The target is the basal-body rod modification protein FlgD from Sneathiella.

Target sequence: MTEITSTSQLQQSAAATAQTNLASNFDDFLTLLTTQLTHQDPLNPTDSTEFTNQLVNFTNVEQSIATNQNLEALVKLEQMSQQNLMGATMINYLGKSIGTNLNVSALSDGEATWNIDLGSAAATVKYDIYSQDGSIVYSETTEGAPSGEQQYHWDGVKSNGTPADDGAYYLVVTAETAGGNDVSVGYSFEGIATSVETVNGEPVMKVGDVPIGLGYIISVTQPKTTEPSA

Starting binder: MSRVEMVKNFIEKIKEKVPQLDMDVKIIDGDVAAVVYRDGKEVARFSFGNAEELEKLSEGEMYLRQMEVGIEMYGVLRELLKQQ

A model of the two together, with the target as the first chain:
């Protein structure tokens, strides 16, 4: 009985010591983070690469035990550095007009509109709308569509008759000629970058209420400005 | 201390040292998130994870989660500060 109690007390004491060490490491991390956020060097400004290089002390504490753990930690630090640079780049895009060739649009206020480009006139066109989880939410087939740039509108009502939630949706257009030959389909989406979201280390930029990864951007332009007030 | 309160304290300590940052902690779709504002508009958002799942973490695990999200925030926050 006394040995069992002594063992439990030792385990509780070791756990309390481990928590105290983690709290101290967290305080040191917080100091590093806030110091680096306020650091300014005109000739060599602090950037996300320098900050992530300084993190070795906090992420590699137990790395000496196994080579695979050291390699995984180095890969993770490089990924984090790259993700930090991507997030910073996205902040520079705020307020800019962002173009992409993605088949995406936002459903908002009961309307979603896609820009499509048919390579030739189609006799049959199938429209499939998918949610972000990959589930099909609406499908229709129509007869006849002209060649060229056009818009497809969706009122947000799913095939089961219920309204879809606001958010991003993906359109897949399958178009055929009267002879049954495939018609090529192009997509475009453009909007203003309004914010950056980072979830589980993956930065995405909100463009017209659609989340867009940096790698999908094909154009960044200044939006048309109004005349300056004098 | 609840895990949401730990996140709030983490963000408040950042704001104490870097008062130029306009940040708040919100629960959005069940996730605890730090939201960053510029000129009154949300410009960035950082999720710590689902609030119920966070409550299952030990304090040590929460320190690690906060450090991980702090790393994710750095590039965005640094760039926002440069633009001020």
């Amino acid at each position: 009985m006394t040995e069992i109690t002594s063992t439990s007390q030792l385990q509780q004491s070791a756990a309390a010591t481990a928590q105290t060490n983690l709290a101290s490491n967290f305080d040191d991390f917080l100091t590093l983070l806030t110091t680096q956020l306020t650091h300014q060097d005109p000739l060599n400004p602090t950037d996300s690469t320098e900050f992530t290089n300084q993190l070795v002390n906090f992420t590699n504490v137990e790395q000496s035990i196994a080579t695979n753990q050291n390699l995984e930690a180095l890969v993770k630090l490089e990924q984090m550095s790259q993700q930090n640079l991507m997030g910073a780049t996205m902040i520079n895009y705020l307020g800019k007009s962002i173009g992409t060739n993605l088949n995406v649009s936002a459903l908002s206020d009961g309307e979603a509109t896609w820009n499509i480009d048919l390579g030739s006139a189609a006799a049959t066109v199938k429209y499939d709308i998918y949610s972000q989880d990959g589930s099909i939410v609406y499908s229709e087939t129509t007869e006849g569509a002209p060649s060229g740039e056009q818009q497809y509108h969706w009122d947000g009502v799913k095939s089961n008759g219920t309204p879809a939630d606001d958010g991003a949706y993906y359109l897949v257009v399958t178009a055929e000629t009267a002879g049954g030959n495939d018609v090529s389909v192009g997509y475009s989406f453009e909007g203003i970058a309004t914010s950056v979201e980072t979830v589980n280390g993956e930065p995405v930029m909100k463009v017209g209420d659609v989340p867009i990864g940096l790698g999908y951007i094909i154009s960044v332009t200044q939006p048309k400005t109004t005349e300056p007030s004098a | 201390m609840s895990r949401v309160e730990m996140v709030k304290n983490f963000i408040e300590k950042i704001k104490e040292k870097v008062p130029q940052l306009d940040m708040d902690v919100k629960i959005i779709d069940g996730d605890v998130a730090a939201v960053v504002y510029r000129d009154g508009k949300e410009v960035a958002r950082f999720s710590f994870g689902n609030a119920e799942e966070l409550e299952k973490l030990s304090e040590g695990e929460m320190y690690l989660r906060q450090m991980e999200v702090g790393i994710e925030m750095y590039g965005v926050l640094r760039e926002l500060l440069k633009q001020q």

All structures and outcomes here come from computation, and none has been measured in an assay.

The R45Y/I71Q/Q83H mutant is likely to bind the target less avidly than the starting design. In the original binder, R45 forms a salt bridge with target E197, I71 rests against target F29, L55 and M80, and Q83 hydrogen-bonds to target N92. Putting polar glutamine among those hydrophobic residues looks costly, but the mutant has no reliable modelled placement, so I can't separate the changes. The starting design remains the working design.

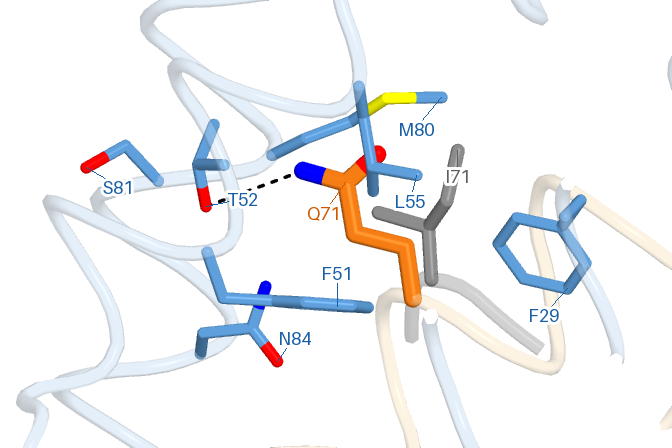
I71Q near target F29, F51, L55 and M80, with the old side chain gray, the new one orange and target residues blue. These views use one predicted model apiece and draw its polar contacts as dashes; the discussion ignores those that don't recur across predictions.

For L21D/E79R, the prediction is worse binding than the working design. Binder L21 is a loop residue that only grazes target L37, while E79, on the binder's third helix, lies against target A88 and I91 and hydrogen-bonds to N92. Adding a charge near L37 or reversing one near N92 could each hurt, though the complex is too uncertain to tell. Neither change is kept.

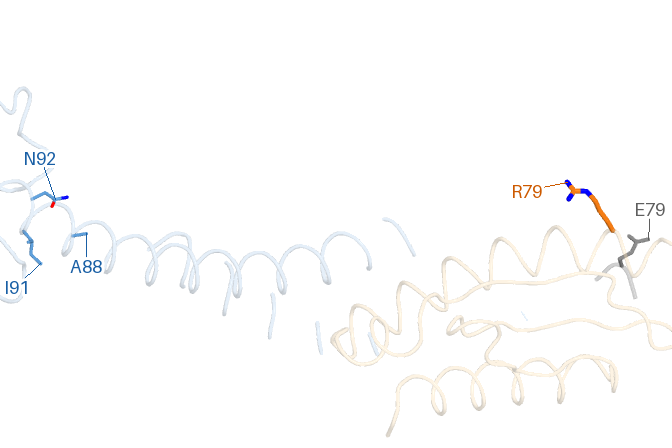
E79R with target A88, I91 and N92.

Introduce Y63F/G75E and what you get is a predicted decline in binding. Both positions are on the third helix, where Y63 contacts target L22, A23 and F26, and the backbone of G75 hydrogen-bonds to target N84. Phenylalanine removes only a hydroxyl, whereas glutamate adds bulk and charge where the helix runs close to the target. I suspect crowding, but there is no dependable structure to check, and the pair is dropped.

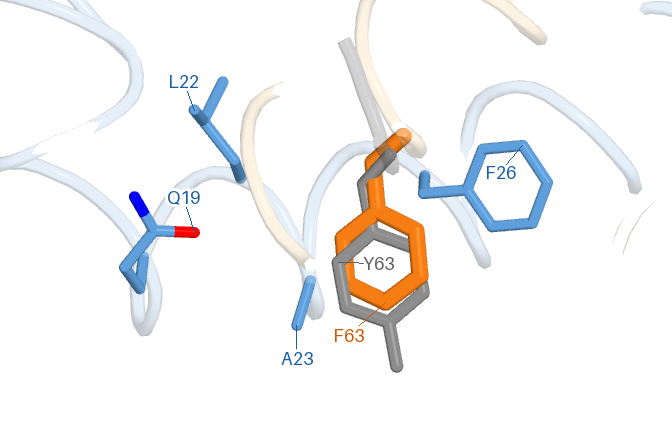
Y63F with target Q19, L22, A23 and F26.

Here's what E42K/Y63F does to this binder: it raises predicted affinity. Position 42, on the binder's third strand, had a glutamate close to the like-charged target E197. Lysine turns that repulsion into a salt bridge, which plausibly explains the gain. F63 keeps the tyrosine's contacts with target L22, A23 and F26, and its tolerance here points to G75E as the previous mutant's problem. E42K/Y63F becomes the working design.

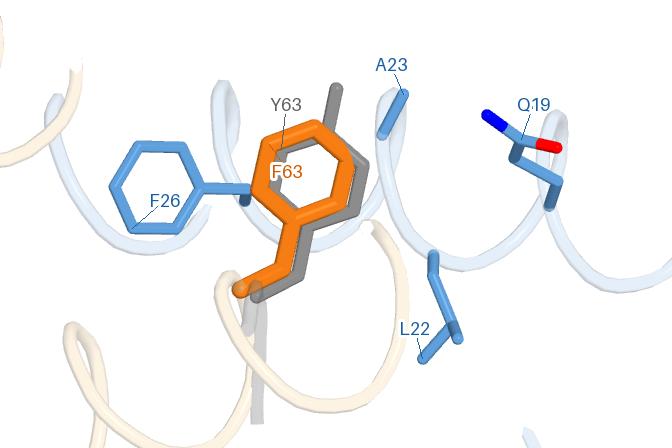
Y63F beside target L22, A23 and F26.

With V18W/R78T/L81V in place, the target is predicted to be engaged far worse than by the working design. Binder V18, in a loop, and R78 and L81, on the third helix, all touch target L37, and R78 also hydrogen-bonds to the backbone of target H39. Enlarging one side chain while shortening the others may spoil the fit around L37. No trustworthy pose emerges to confirm that, and the changes are discarded.

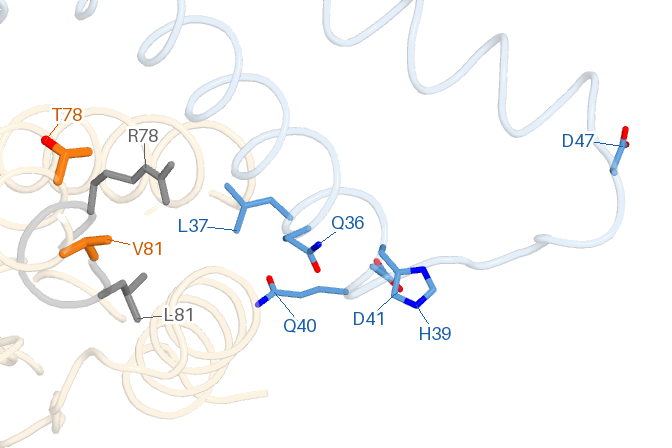
R78T and L81V near target Q36, L37 and H39.

The Q66M/I71V mutant is likely to bind about as well as the working design. Binder M66 sits against target F26 as the glutamine did. V71 retains isoleucine's contacts with target F29, F51, L55 and M80, along with the backbone hydrogen bond to N84, so a slightly smaller hydrophobic side chain seems sufficient. The working design stays as it is.

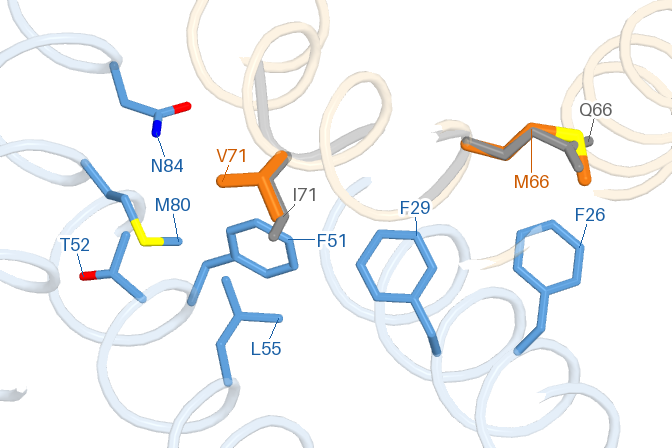
I71V and Q66M with target F26, F29, F51, L55 and M80.

For Y74G/K82Y, computed binding comes out far worse. Binder Y74 spans target L33, Q36, L37, S48 and F51, while K82 has no consistent partner. Glycine removes all that side-chain contact and tends to destabilize helices, making it my main suspect. Still, the mutant can't be placed reliably and K82Y isn't tested alone. Both are left behind.

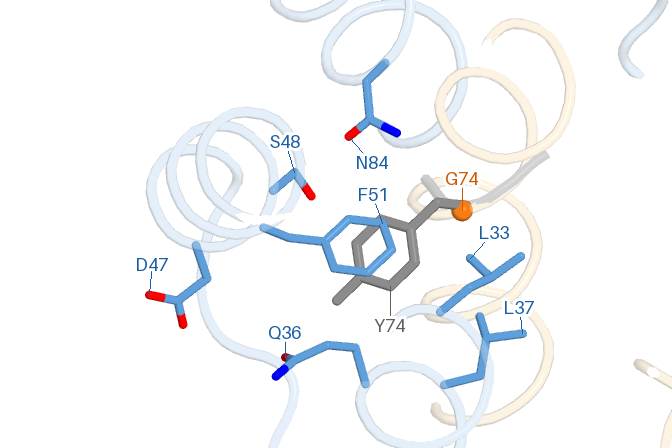
Y74G with target L33, Q36, L37, S48 and F51.

Introduce I28R/E72I/R78K and you get a predicted improvement in binding. Position 28, on the binder's first strand, goes from no regular contact to a salt bridge with target E197. E72 lay against target G201, and its replacement lightly brushes Q83, N84, T198, G201 and P203. Binder K78 keeps arginine's contacts with target L37 and the H39 backbone, and adds a hydrogen bond to the Q36 backbone. Any of these could contribute, and all three enter the working design.

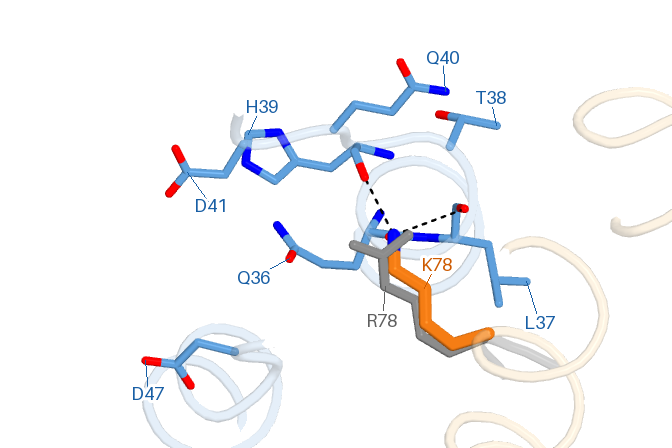
R78K with target Q36, L37 and H39.

Here's what L64P/M67R/E79N does: it sharply lowers predicted affinity. Binder M67 loses its contacts with target F26 and F29, and the arginine, despite hydrogen-bonding to target T59, lands near the positive K76. Binder N79 still touches target I91 but lacks glutamate's hydrogen bond to N92. Position 64 has no lasting target contact before or after, but proline may distort the third helix. Each is a plausible liability, and none is kept.

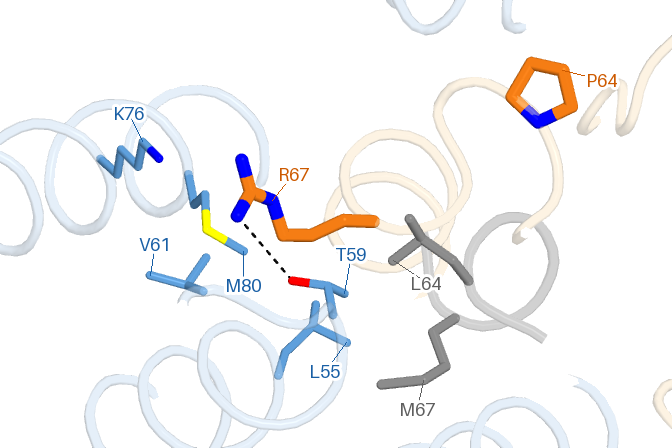
M67R and L64P near target L55, T59, K76 and M80, with the old binder laid onto the new pose.

With K42L/L81Y in place, the modelled binder engages the target about as well as the working design. Binder L42 gives up the salt bridge and only skims target T194, S195 and E197, while position 81 trades target L37 for T38. Perhaps avoiding a negative charge at 42 matters more than supplying a positive one, especially with binder R28 available to pair with E197. K42 and L81 stay.

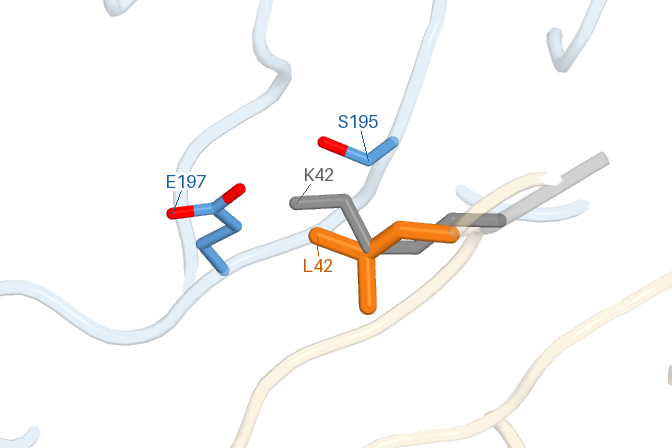
K42L with target S195 and E197.

The R45K/Y74F mutant is expected to bind about as avidly as the working design. Binder K45 preserves the contact with target E197 and the hydrogen bonds to V196 and T198, which join backbone to backbone and so need no particular side chain. F74 still covers target L33, Q36, L37 and F51, suggesting that the hydroxyl is dispensable. Binder R28 loses its salt bridge without an evident net cost. The working design is unchanged.

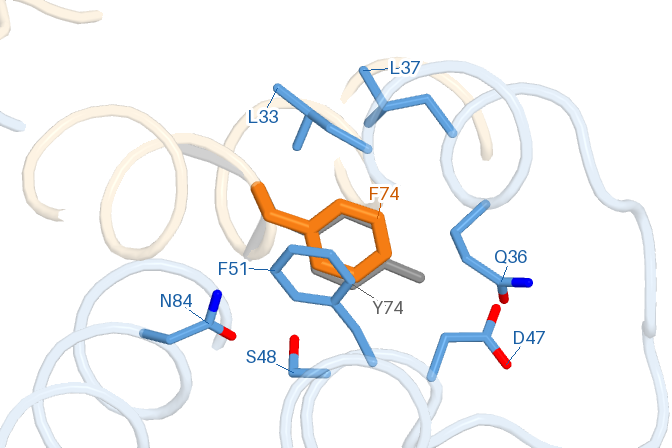
Y74F with target L33, Q36, L37, S48 and F51.

For E79A/Q83D, the prediction is weaker binding. Binder E79 and Q83 both hydrogen-bond to target N92 from the end of the third helix. A79 touches target A88 and I91 but has no polar side chain, and the shorter D83 makes no persistent contact. Leaving N92 without these partners probably accounts for the decline, so the original residues stay.

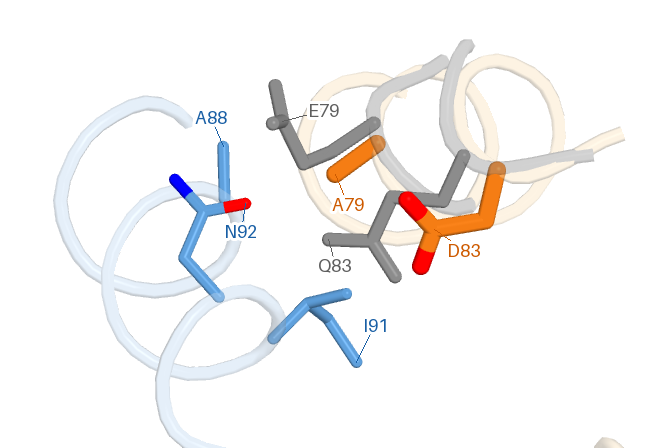
E79A and Q83D with target A88, I91 and N92.

Introduce I72A/L80F and what you get is a large drop in predicted binding. Binder I72's light contacts with target Q83, N84, T198, G201 and P203 shrink to a faint one with N84. Binder L80 sits well against target I91, whereas the larger phenylalanine hardly meets it. Both sites seem to fit less snugly, though these modest contact losses don't fully explain so large a drop. Neither change is adopted.

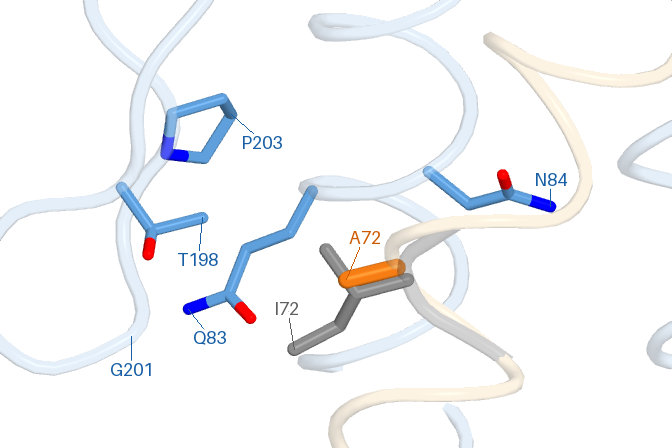
I72A with target Q83, N84, T198, G201 and P203.

Here's what E68Y/L80D does to the binder: it greatly reduces computed affinity. Y68 still lies against target K76 and M80 but can't make glutamate's salt bridge to K76. D80 puts a short, charged side chain beside hydrophobic target I91 and scarcely reaches it. Both mutants that replace binder L80 fare badly, which suggests leucine suits this spot, although each carries another change. E68 and L80 remain.

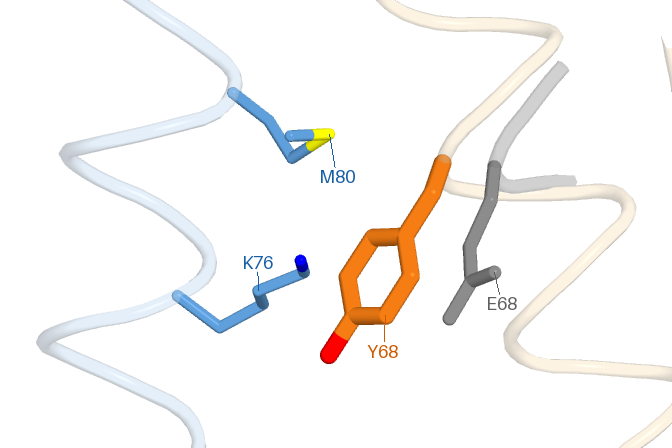
E68Y with target K76 and M80.

With I71V/Y74E in place, the target is predicted to be engaged better than by the working design. Binder V71 loses target F29 but keeps F51, L55 and M80. E74 gives up target L37, still lies along L33, Q36 and F51, and gains a hydrogen bond to N84. Elsewhere, binder F63 picks up target N25 and F58, while V18 loses T34 and T38 and R28 loses its salt bridge. An earlier mutant containing I71V was neutral, so I lean toward the new hydrogen bond as the explanation, but the backgrounds differ. Both changes join the working design.

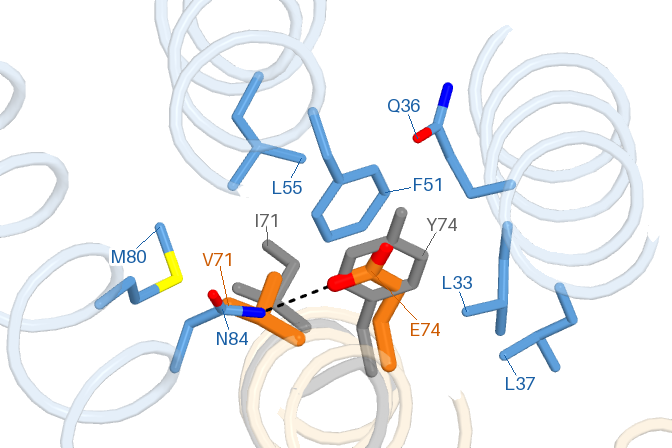
I71V and Y74E with target L33, Q36, F51, L55, M80 and N84.

The K78S/K82N mutant is likely to bind about as well as the working design. Binder K78 hydrogen-bonds to target Q36, and K82 to the backbone of target P45. S78 only brushes Q36 and L37, and N82 finds no stable partner, so those bonds appear to contribute little. The lysines stay.

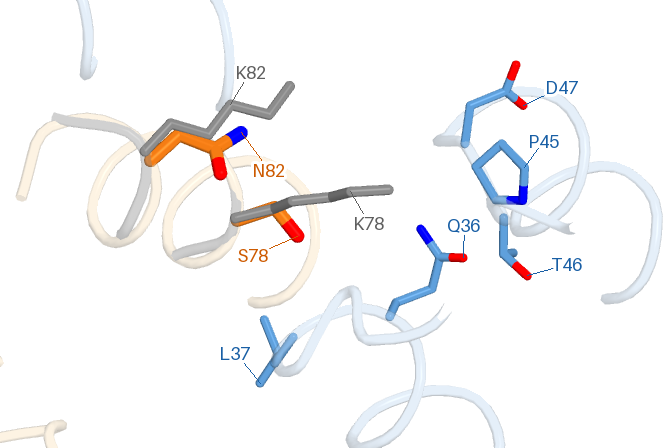
K78S and K82N with target Q36, L37 and P45.

The best design overall carries I28R/E42K/Y63F/I71V/E72I/Y74E/R78K. Its modelled interface is confident, and it is predicted to bind far better than the starting design.

Final binder: MSRVEMVKNFIEKIKEKVPQLDMDVKIRDGDVAAVVYRDGKKVARFSFGNAEELEKLSEGEMFLRQMEVGVIMEGVLKELLKQQ

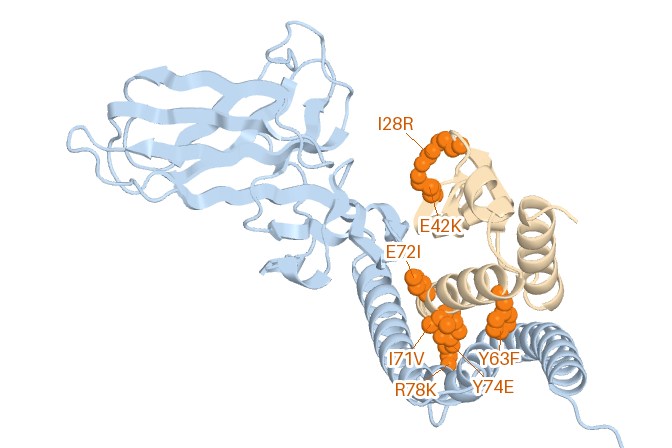
The whole final complex, with the target pale blue, the binder pale orange and side chains that differ from the start as orange spheres.

The predictions favor a binder that covers the target's hydrophobic helical surface, mainly with its third helix. That means an aromatic at binder 63 against target L22 and F26, methionine at 67 against F29, and valine or isoleucine at 71 against F51, L55 and M80. Binder F10 and I14 add cover from the first helix, and V18, L77 and L81 surround target L37. The better designs also have isoleucine at 72 near target P203 and leucine at 80 against target I91.

Among polar contacts, they favor binder E68 opposite target K76, and E79 and Q83 reaching target N92. Position 74 seems to need a side chain long enough to lie along target L33, Q36 and F51. Aromatics serve, and the best design uses a glutamate that also bonds to N84. Binder V43 and R45 pair through their backbones with the target strand at V196 and T198, and nearby position 42 is best kept positive or neutral because of target E197. Binder 78 and 82 tolerate small polar residues.

The predictions argue against glutamine at binder 71, arginine at 67, glutamate in place of G75, proline or a new glycine in the third helix, and replacing L80 with phenylalanine or aspartate. Since every mutant combines changes, these preferences for individual positions remain inferences.